Scientist: The target is chicken osteoclast-stimulating factor 1: MSKPPPKPAKPGQVKVFRALYTFEPRTPDELYFEEGDIIYISDMSDTNWWKGTCKGRTGLIPSNYVAEQAESIDNPLHEAAKRGNLSWLRECLDNQVGVNGLDKAGNTALYWACHGGHKDIVDVLFTQANLELNQQNKLGDTALHAAAWKGYADIVEMLLAKGARTDLKNNEKKLALDMATNAACASLLKKKQTAGTARTFK

The starting design is a 66-residue minibinder: NEVEKELRNLFFIMVALDDLHAGIQKELRKEGLKEAQKELRELYKKVFEKLEKEFDELMEEAKKQQ

Predicted structure:
Amino acid sequence: MSKPPPKPAKPGQVKVFRALYTFEPRTPDELYFEEGDIIYISDMSDTNWWKGTCKGRTGLIPSNYVAEQAESIDNPLHEAAKRGNLSWLRECLDNQVGVNGLDKAGNTALYWACHGGHKDIVDVLFTQANLELNQQNKLGDTALHAAAWKGYADIVEMLLAKGARTDLKNNEKKLALDMATNAACASLLKKKQTAGTARTFK
Amino acid sequence: NEVEKELRNLFFIMVALDDLHAGIQKELRKEGLKEAQKELRELYKKVFEKLEKEFDELMEEAKKQQ
């Protein structure tokens, strides 16, 4: 039975897994975790033993366990953002999951928080110093396009105050203003565009 | 135009498929059906890869119409 191991993690890149089976340590250096637990793997430099964290405890995990008996969670922040799951979002960020990761459609977690109207998720994402405000997905849409299209004027206002660009066109050559579905969003975007050049803030 | 509308529709179909897969995985996990989870994950991967290819091809068609 062939089992391809997961690719080694790049320096500073955390890989997230869900345990499918309880793992009972055989040595004191090994990490105990139960079926369903979330494992954050930070060091894959050794071929056989990887360093991971589960419920705040750090220890060694067999690499073949991860390959055979764990489920990869490729976009955990996106999942949190889509569902409005604030506690999951905070846990991921506390375990140094990157904030600007792209899903297969080219979206950030910020895009999904704005698309779903989850102000509390947006607030937490705004605390991240390296947050990318202006990522364009495979459609060329930004988080500002999504908020305008979904009609969330409060989120449009938050993004504008944070310095989101108003001059980016999606693949349909539309600005976020052109996507606005209600008067409140359109008013906010028109005011910002006629006031001149938007400035980026951190 | 019509190609760009198809792209947006396909984009959100792919999103909905991903959400459905996650929902089914959640239910299979609650039932302890680990082998079914593995089989579904492999099937979903194949289906999603085909949709990505269709999306990329439609993107290239949209560029030709510009």

How does it sit?

Colleague: Its first helix lays Phe11, Phe12 and Val15 against a target surface that includes Ala105, Trp112, Leu139 and Trp149. On either side, binder Arg8 forms salt bridges with target Asp141 and Glu172, and binder Asp18 and Asp19 meet the target's positive patch at Lys82 and Arg83. The second helix touches several target loops. All structures and outcomes here are model predictions, and experiments might show something different.

Scientist: In the first trial, binder Phe12 rests against target His115 and Trp149. How would F12K change the interaction?

Colleague: It likely wouldn't change the predicted binding, so the starting design stays. Lysine loses His115 but still touches Trp149, suggesting that an aromatic ring is dispensable here.

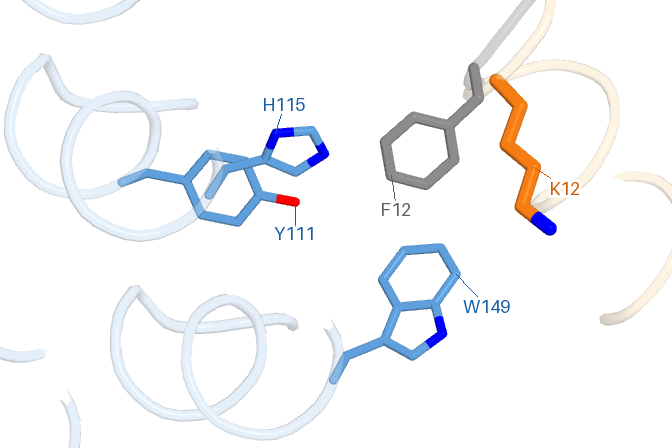
F12K near target Tyr111, His115 and Trp149, with the old side chain gray, the new one orange and target residues blue. Dashes in these pictures mark polar contacts in a single prediction; the discussion ignores those that don't recur across predictions.

Scientist: Binder Phe11 nestles against target Ala105, Asn137 and Leu139. Does F11R leave affinity intact?

Colleague: No, predicted affinity drops sharply, and the binder can no longer be placed reliably. This largely nonpolar spot probably suits a ring much better than a charge that prefers water.

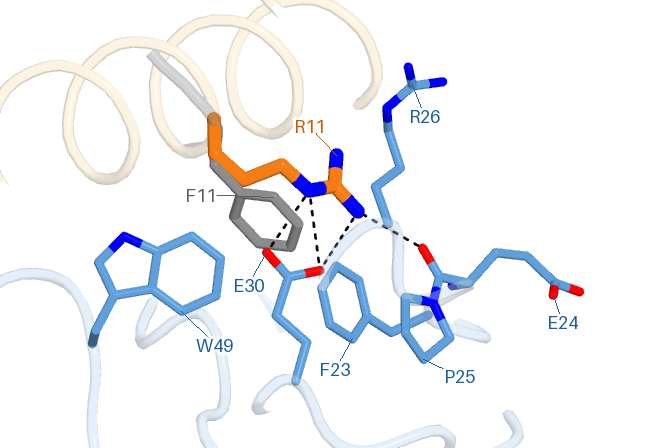
F11R, with the old binder laid onto the new pose, near target Phe23, Glu24, Pro25, Arg26, Glu30 and Trp49.

Scientist: Binder Leu7 grazes target Leu139, and binder Gln37 grazes target Leu20 and Glu71. Which direction does binding move with L7Y and Q37W?

Colleague: Steeply downward in the prediction, with no trustworthy pose. The larger rings may crowd the interface, though neither can be blamed individually.

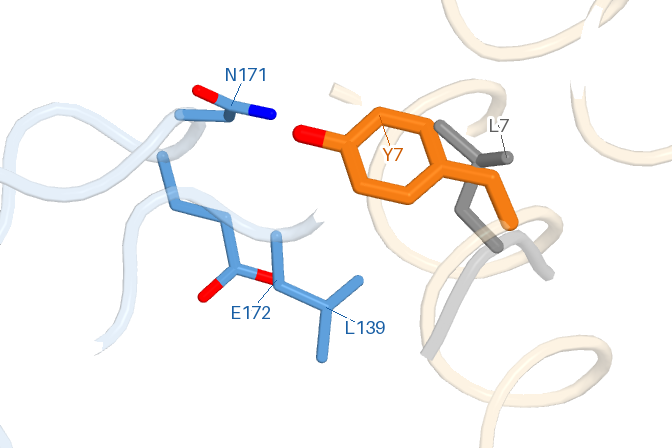
L7Y near target Leu139, Asn171 and Glu172.

Scientist: Binder Lys34 lies against target Leu20 and Tyr21 and pairs with Glu35. How would K34F change the interaction?

Colleague: It is predicted to weaken it. Phenylalanine keeps only Tyr21, and binder Asp18 and Arg41 lose salt bridges elsewhere. That wider rearrangement may matter more than the lysine's own charge.

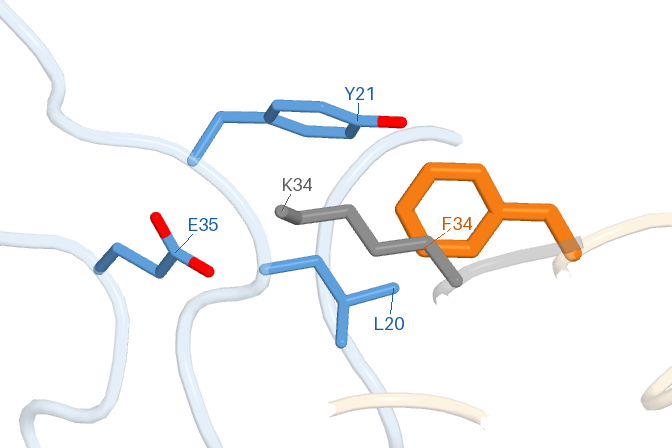
K34F near target Leu20, Tyr21 and Glu35.

Scientist: Binder Ala22 scarcely reaches target Arg83, and binder Met59 brushes target Lys138 and Asn171. Do A22Y and M59V leave affinity unchanged?

Colleague: No, predicted affinity increases greatly, making this the best design so far. Tyr22 lies against Arg83, Val59 just grazes Lys138, and binder Phe11 gains target Tyr111 and Trp112. Aromatic rings pair well with arginine's flat, charged end, which may help, but the two mutations aren't tested separately.

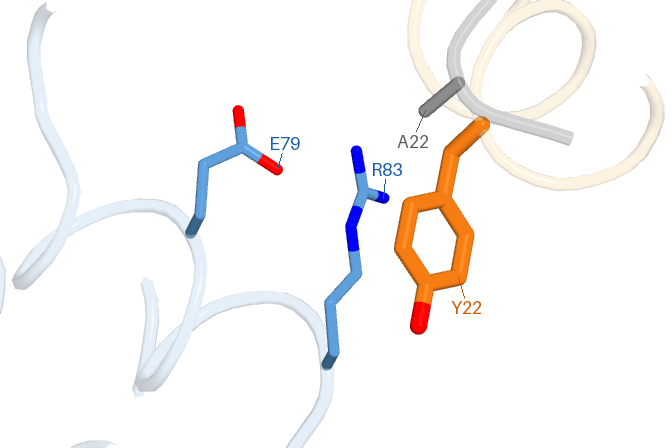
A22Y near target Glu79 and Arg83.

Scientist: In that design, binder Glu4 touches target Asn171 and Glu172, while binder Tyr22 covers target Arg83. Which way does binding move with E4T and Y22R?

Colleague: Far downward, as modelled. Thr4 hardly reaches its neighbours. Arg22 forms a salt bridge with target Glu79 but sits close to the positive Lys82 and Arg83. Repulsion there is a plausible cause, though the threonine may contribute.

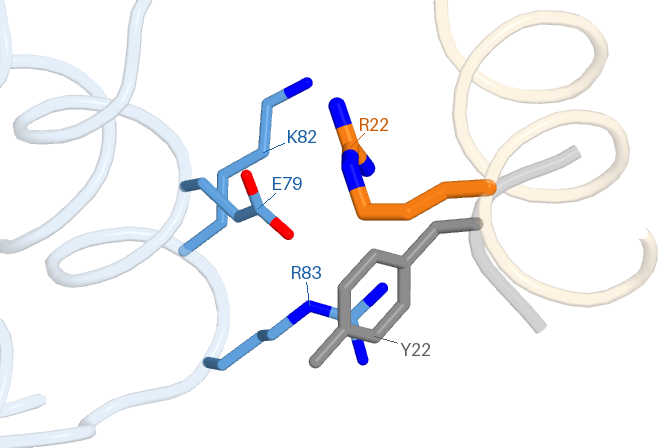
Y22R near target Glu79, Lys82 and Arg83.

Scientist: Back in the best design so far, binder Glu4 touches target Asn171 and Glu172, binder Phe12 meets target Trp149, and binder Glu52 pairs with target Lys104. What would E4A, F12Q and E52S do to the interaction?

Colleague: They are predicted to strengthen it, and all three carry forward. Ala4 and Gln12 keep the same partners, while Ser52 has no lasting contact. Removing a negative charge beside Glu172 might help, but the contacts don't settle the cause.

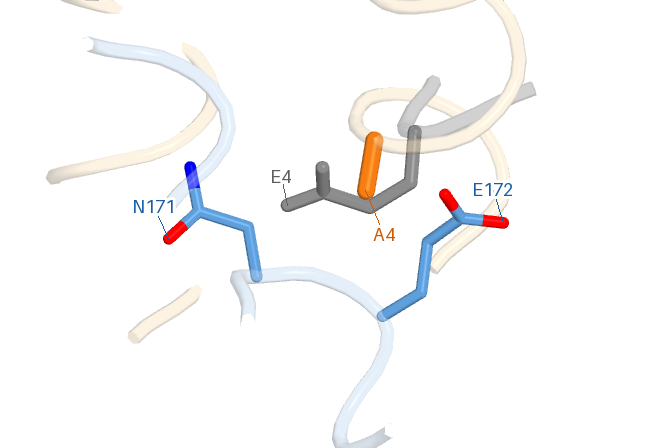
E4A near target Asn171 and Glu172.

Scientist: Binder Ala4 now sits on target Asn171 and Glu172. Binder Phe11 touches target Ala105, Tyr111, Trp112 and Leu139, sharing Trp112 with binder Val15. Is affinity intact after A4E, F11Y and V15L?

Colleague: No, computed affinity falls a long way. Glu4 keeps only Asn171, and Leu15 stays on Trp112. Tyr11 hydrogen-bonds to target Asn107 and Tyr111 but loses its snug fit against both aromatic residues. Those bonds may be a poor trade, although any of the three mutations could contribute.

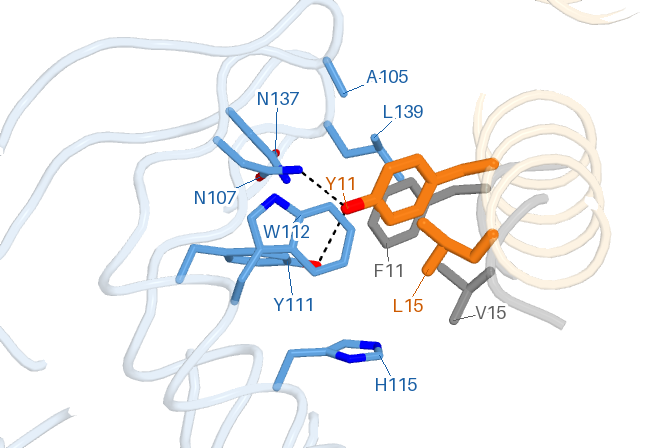
F11Y and V15L near target Ala105, Asn107, Tyr111, Trp112 and Leu139.

Scientist: Binder Ala4 touches target Asn171 and Glu172, binder Asp19 pairs with target Arg83, and binder Lys34 meets target Tyr21 and Glu35. Which direction does binding move with A4R, D19Q and K34Y?

Colleague: Nowhere; the prediction stays about flat, and none is kept. Arg4 hydrogen-bonds to the Asn171 backbone, Gln19 makes only glancing contact, and Tyr34 finds no steady partner. Either the two lost salt bridges matter little or the new bond offsets them.

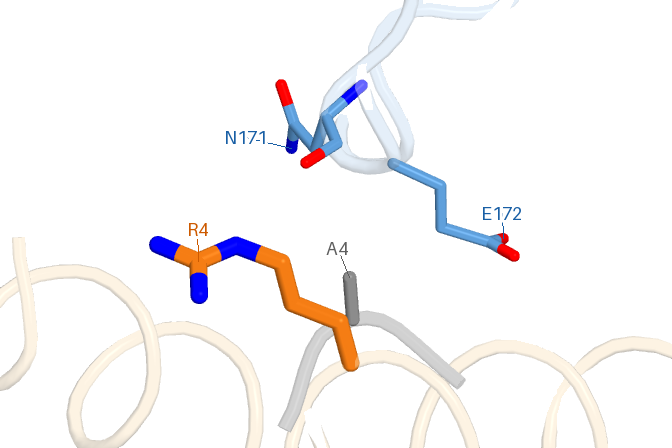
A4R near target Asn171 and Glu172.

Scientist: Binder Leu7 leans on target Leu139. How would L7A change the interaction?

Colleague: It would strengthen it, by the prediction, so L7A joins the best design so far. Alanine hardly reaches Leu139, while binder Gln66 gains contact with target Lys173. A small, helix-friendly residue may let the binder settle better, but the local contacts alone don't explain the gain.

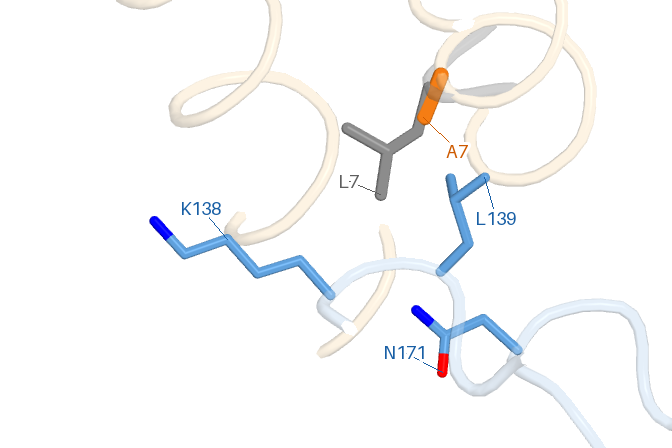
L7A near target Lys138, Leu139 and Asn171.

Scientist: Binder Asp18 bridges target Lys82 and Arg83, close to Glu79, and binder Val59 touches target Lys138. Do D18W and V59Q leave affinity intact?

Colleague: No, predicted affinity drops. Trp18 spreads over target His78, Glu79, Lys82 and Trp112, hydrogen-bonding to Glu79, and Gln59 bonds to the Lys138 backbone. Those additions apparently don't make up for the aspartate's salt bridges and the contacts lost by binder Ala4 and Gln12.

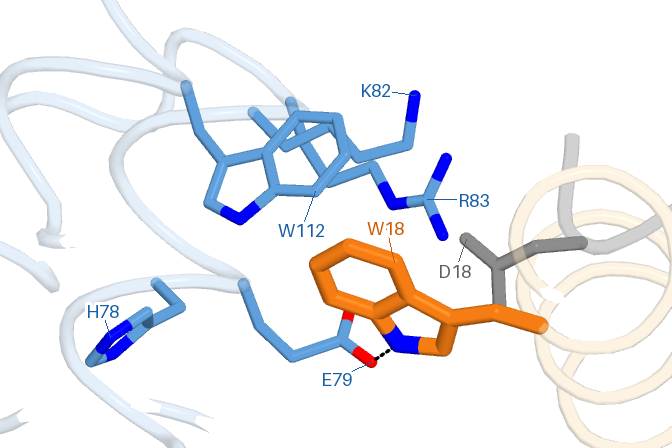
D18W near target His78, Glu79, Lys82, Arg83 and Trp112.

Scientist: Binder Lys5 touches target Glu172, and binder Tyr22 rests on target Arg83. Where does binding go with K5R and Y22W?

Colleague: It stays about level in the model, so neither is adopted. Arg5 only skims Glu172, while Trp22 keeps the Arg83 contact, suggesting that either ring can serve.

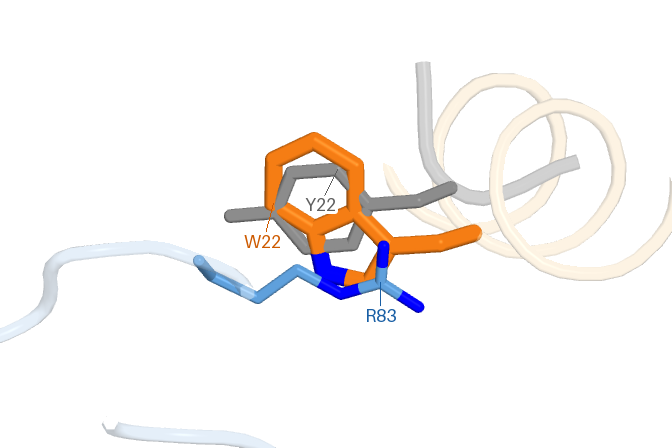
Y22W near target Arg83.

Scientist: Binder Asn1 brushes target Glu172, while binder Gln12 and Tyr22 lie on target Trp149 and Arg83, respectively. How would N1D, Q12E and Y22E change the interaction?

Colleague: Little change is predicted, and the best design so far stands. Asp1 remains peripheral, Glu12 keeps Trp149 and hydrogen-bonds to target His115, and Glu22 still lies against Arg83. Reaching that arginine may matter more than having a ring.

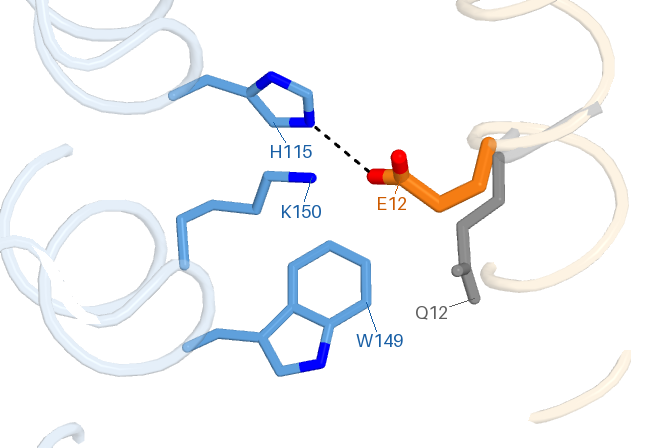
Q12E near target His115, Trp149 and Lys150.

Scientist: Binder Ala4 touches target Asn171 and Glu172, binder Gln12 meets target Trp149, and binder Lys34 pairs with target Glu35. Do A4E, Q12I and K34E leave affinity intact?

Colleague: Yes, expected affinity is about the same, so nothing carries forward. Glu4 keeps Asn171 and Ile12 keeps Trp149. Glu34 faces a like charge in Glu35, while binder Lys45 gains a salt bridge with target Glu71. The Lys34 pairing therefore looks replaceable.

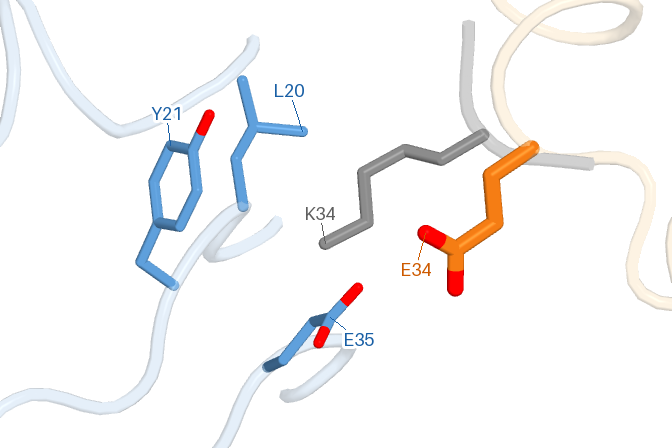
K34E near target Leu20, Tyr21 and Glu35.

Scientist: Binder Asp18 bridges target Lys82 and Arg83, and binder Tyr22 lies on that same arginine. Which direction does binding move with D18E and Y22N?

Colleague: Downward, in the prediction. Glu18 pairs only with Lys82, Asn22 scarcely reaches Arg83, and binder Asp19 loses its salt bridge there too. The looser hold on Arg83 probably explains the decline.

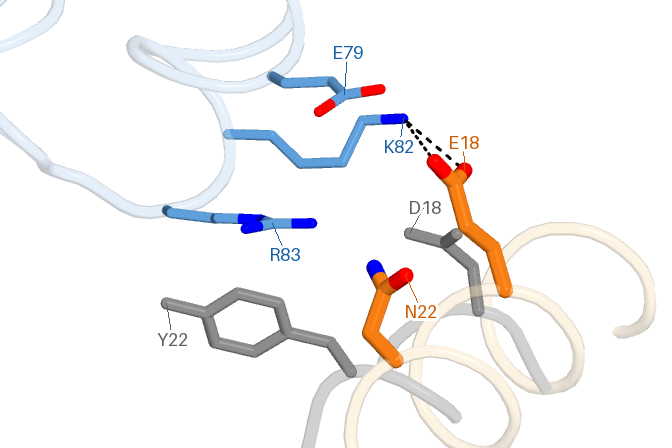
D18E and Y22N near target Glu79, Lys82 and Arg83.

Scientist: Which design ranks best overall?

Colleague: The one carrying E4A, L7A, F12Q, A22Y, E52S and M59V. It has a confidently modelled interface and is predicted to bind far better than the start.

Its sequence is: NEVAKEARNLFQIMVALDDLHYGIQKELRKEGLKEAQKELRELYKKVFEKLSKEFDELVEEAKKQQ

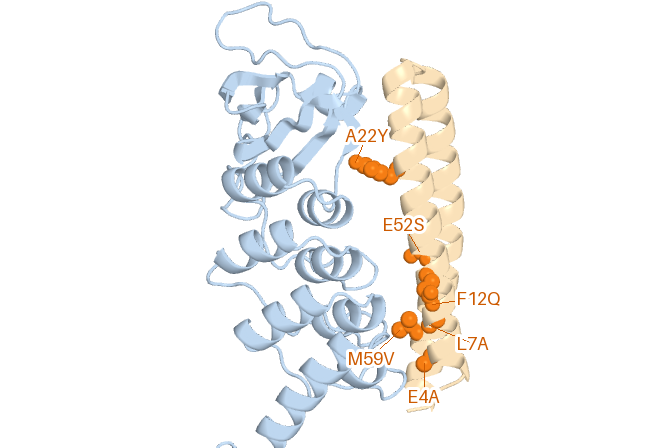
The whole final complex, with the target pale blue, the binder pale orange and side chains that differ from the start as orange spheres.

Scientist: So what does this target want from a binder?

Colleague: The predictions favor a nonpolar centre flanked by complementary charges. Binder Phe11 fits among target Ala105, Tyr111, Trp112 and Leu139, with binder Val15 alongside. At target Lys82 and Arg83, they favor aspartate at binder position 18 and a residue at 22 that lies against the arginine, such as tyrosine, tryptophan or glutamate. Binder Arg8 pairs with target Asp141 and Glu172, and binder Phe55 rests on target Lys138 and Leu139, though no trial tests either.

Elsewhere on the binder, a small alanine is favored at 7, while 12 accepts varied side chains that reach target Trp149. The predictions argue against arginine at 11 and phenylalanine at 34. Less certainly, because the mutations come in groups, they also disfavor tyrosine at 7 or 11, replacing Asp18, and arginine or asparagine at 22.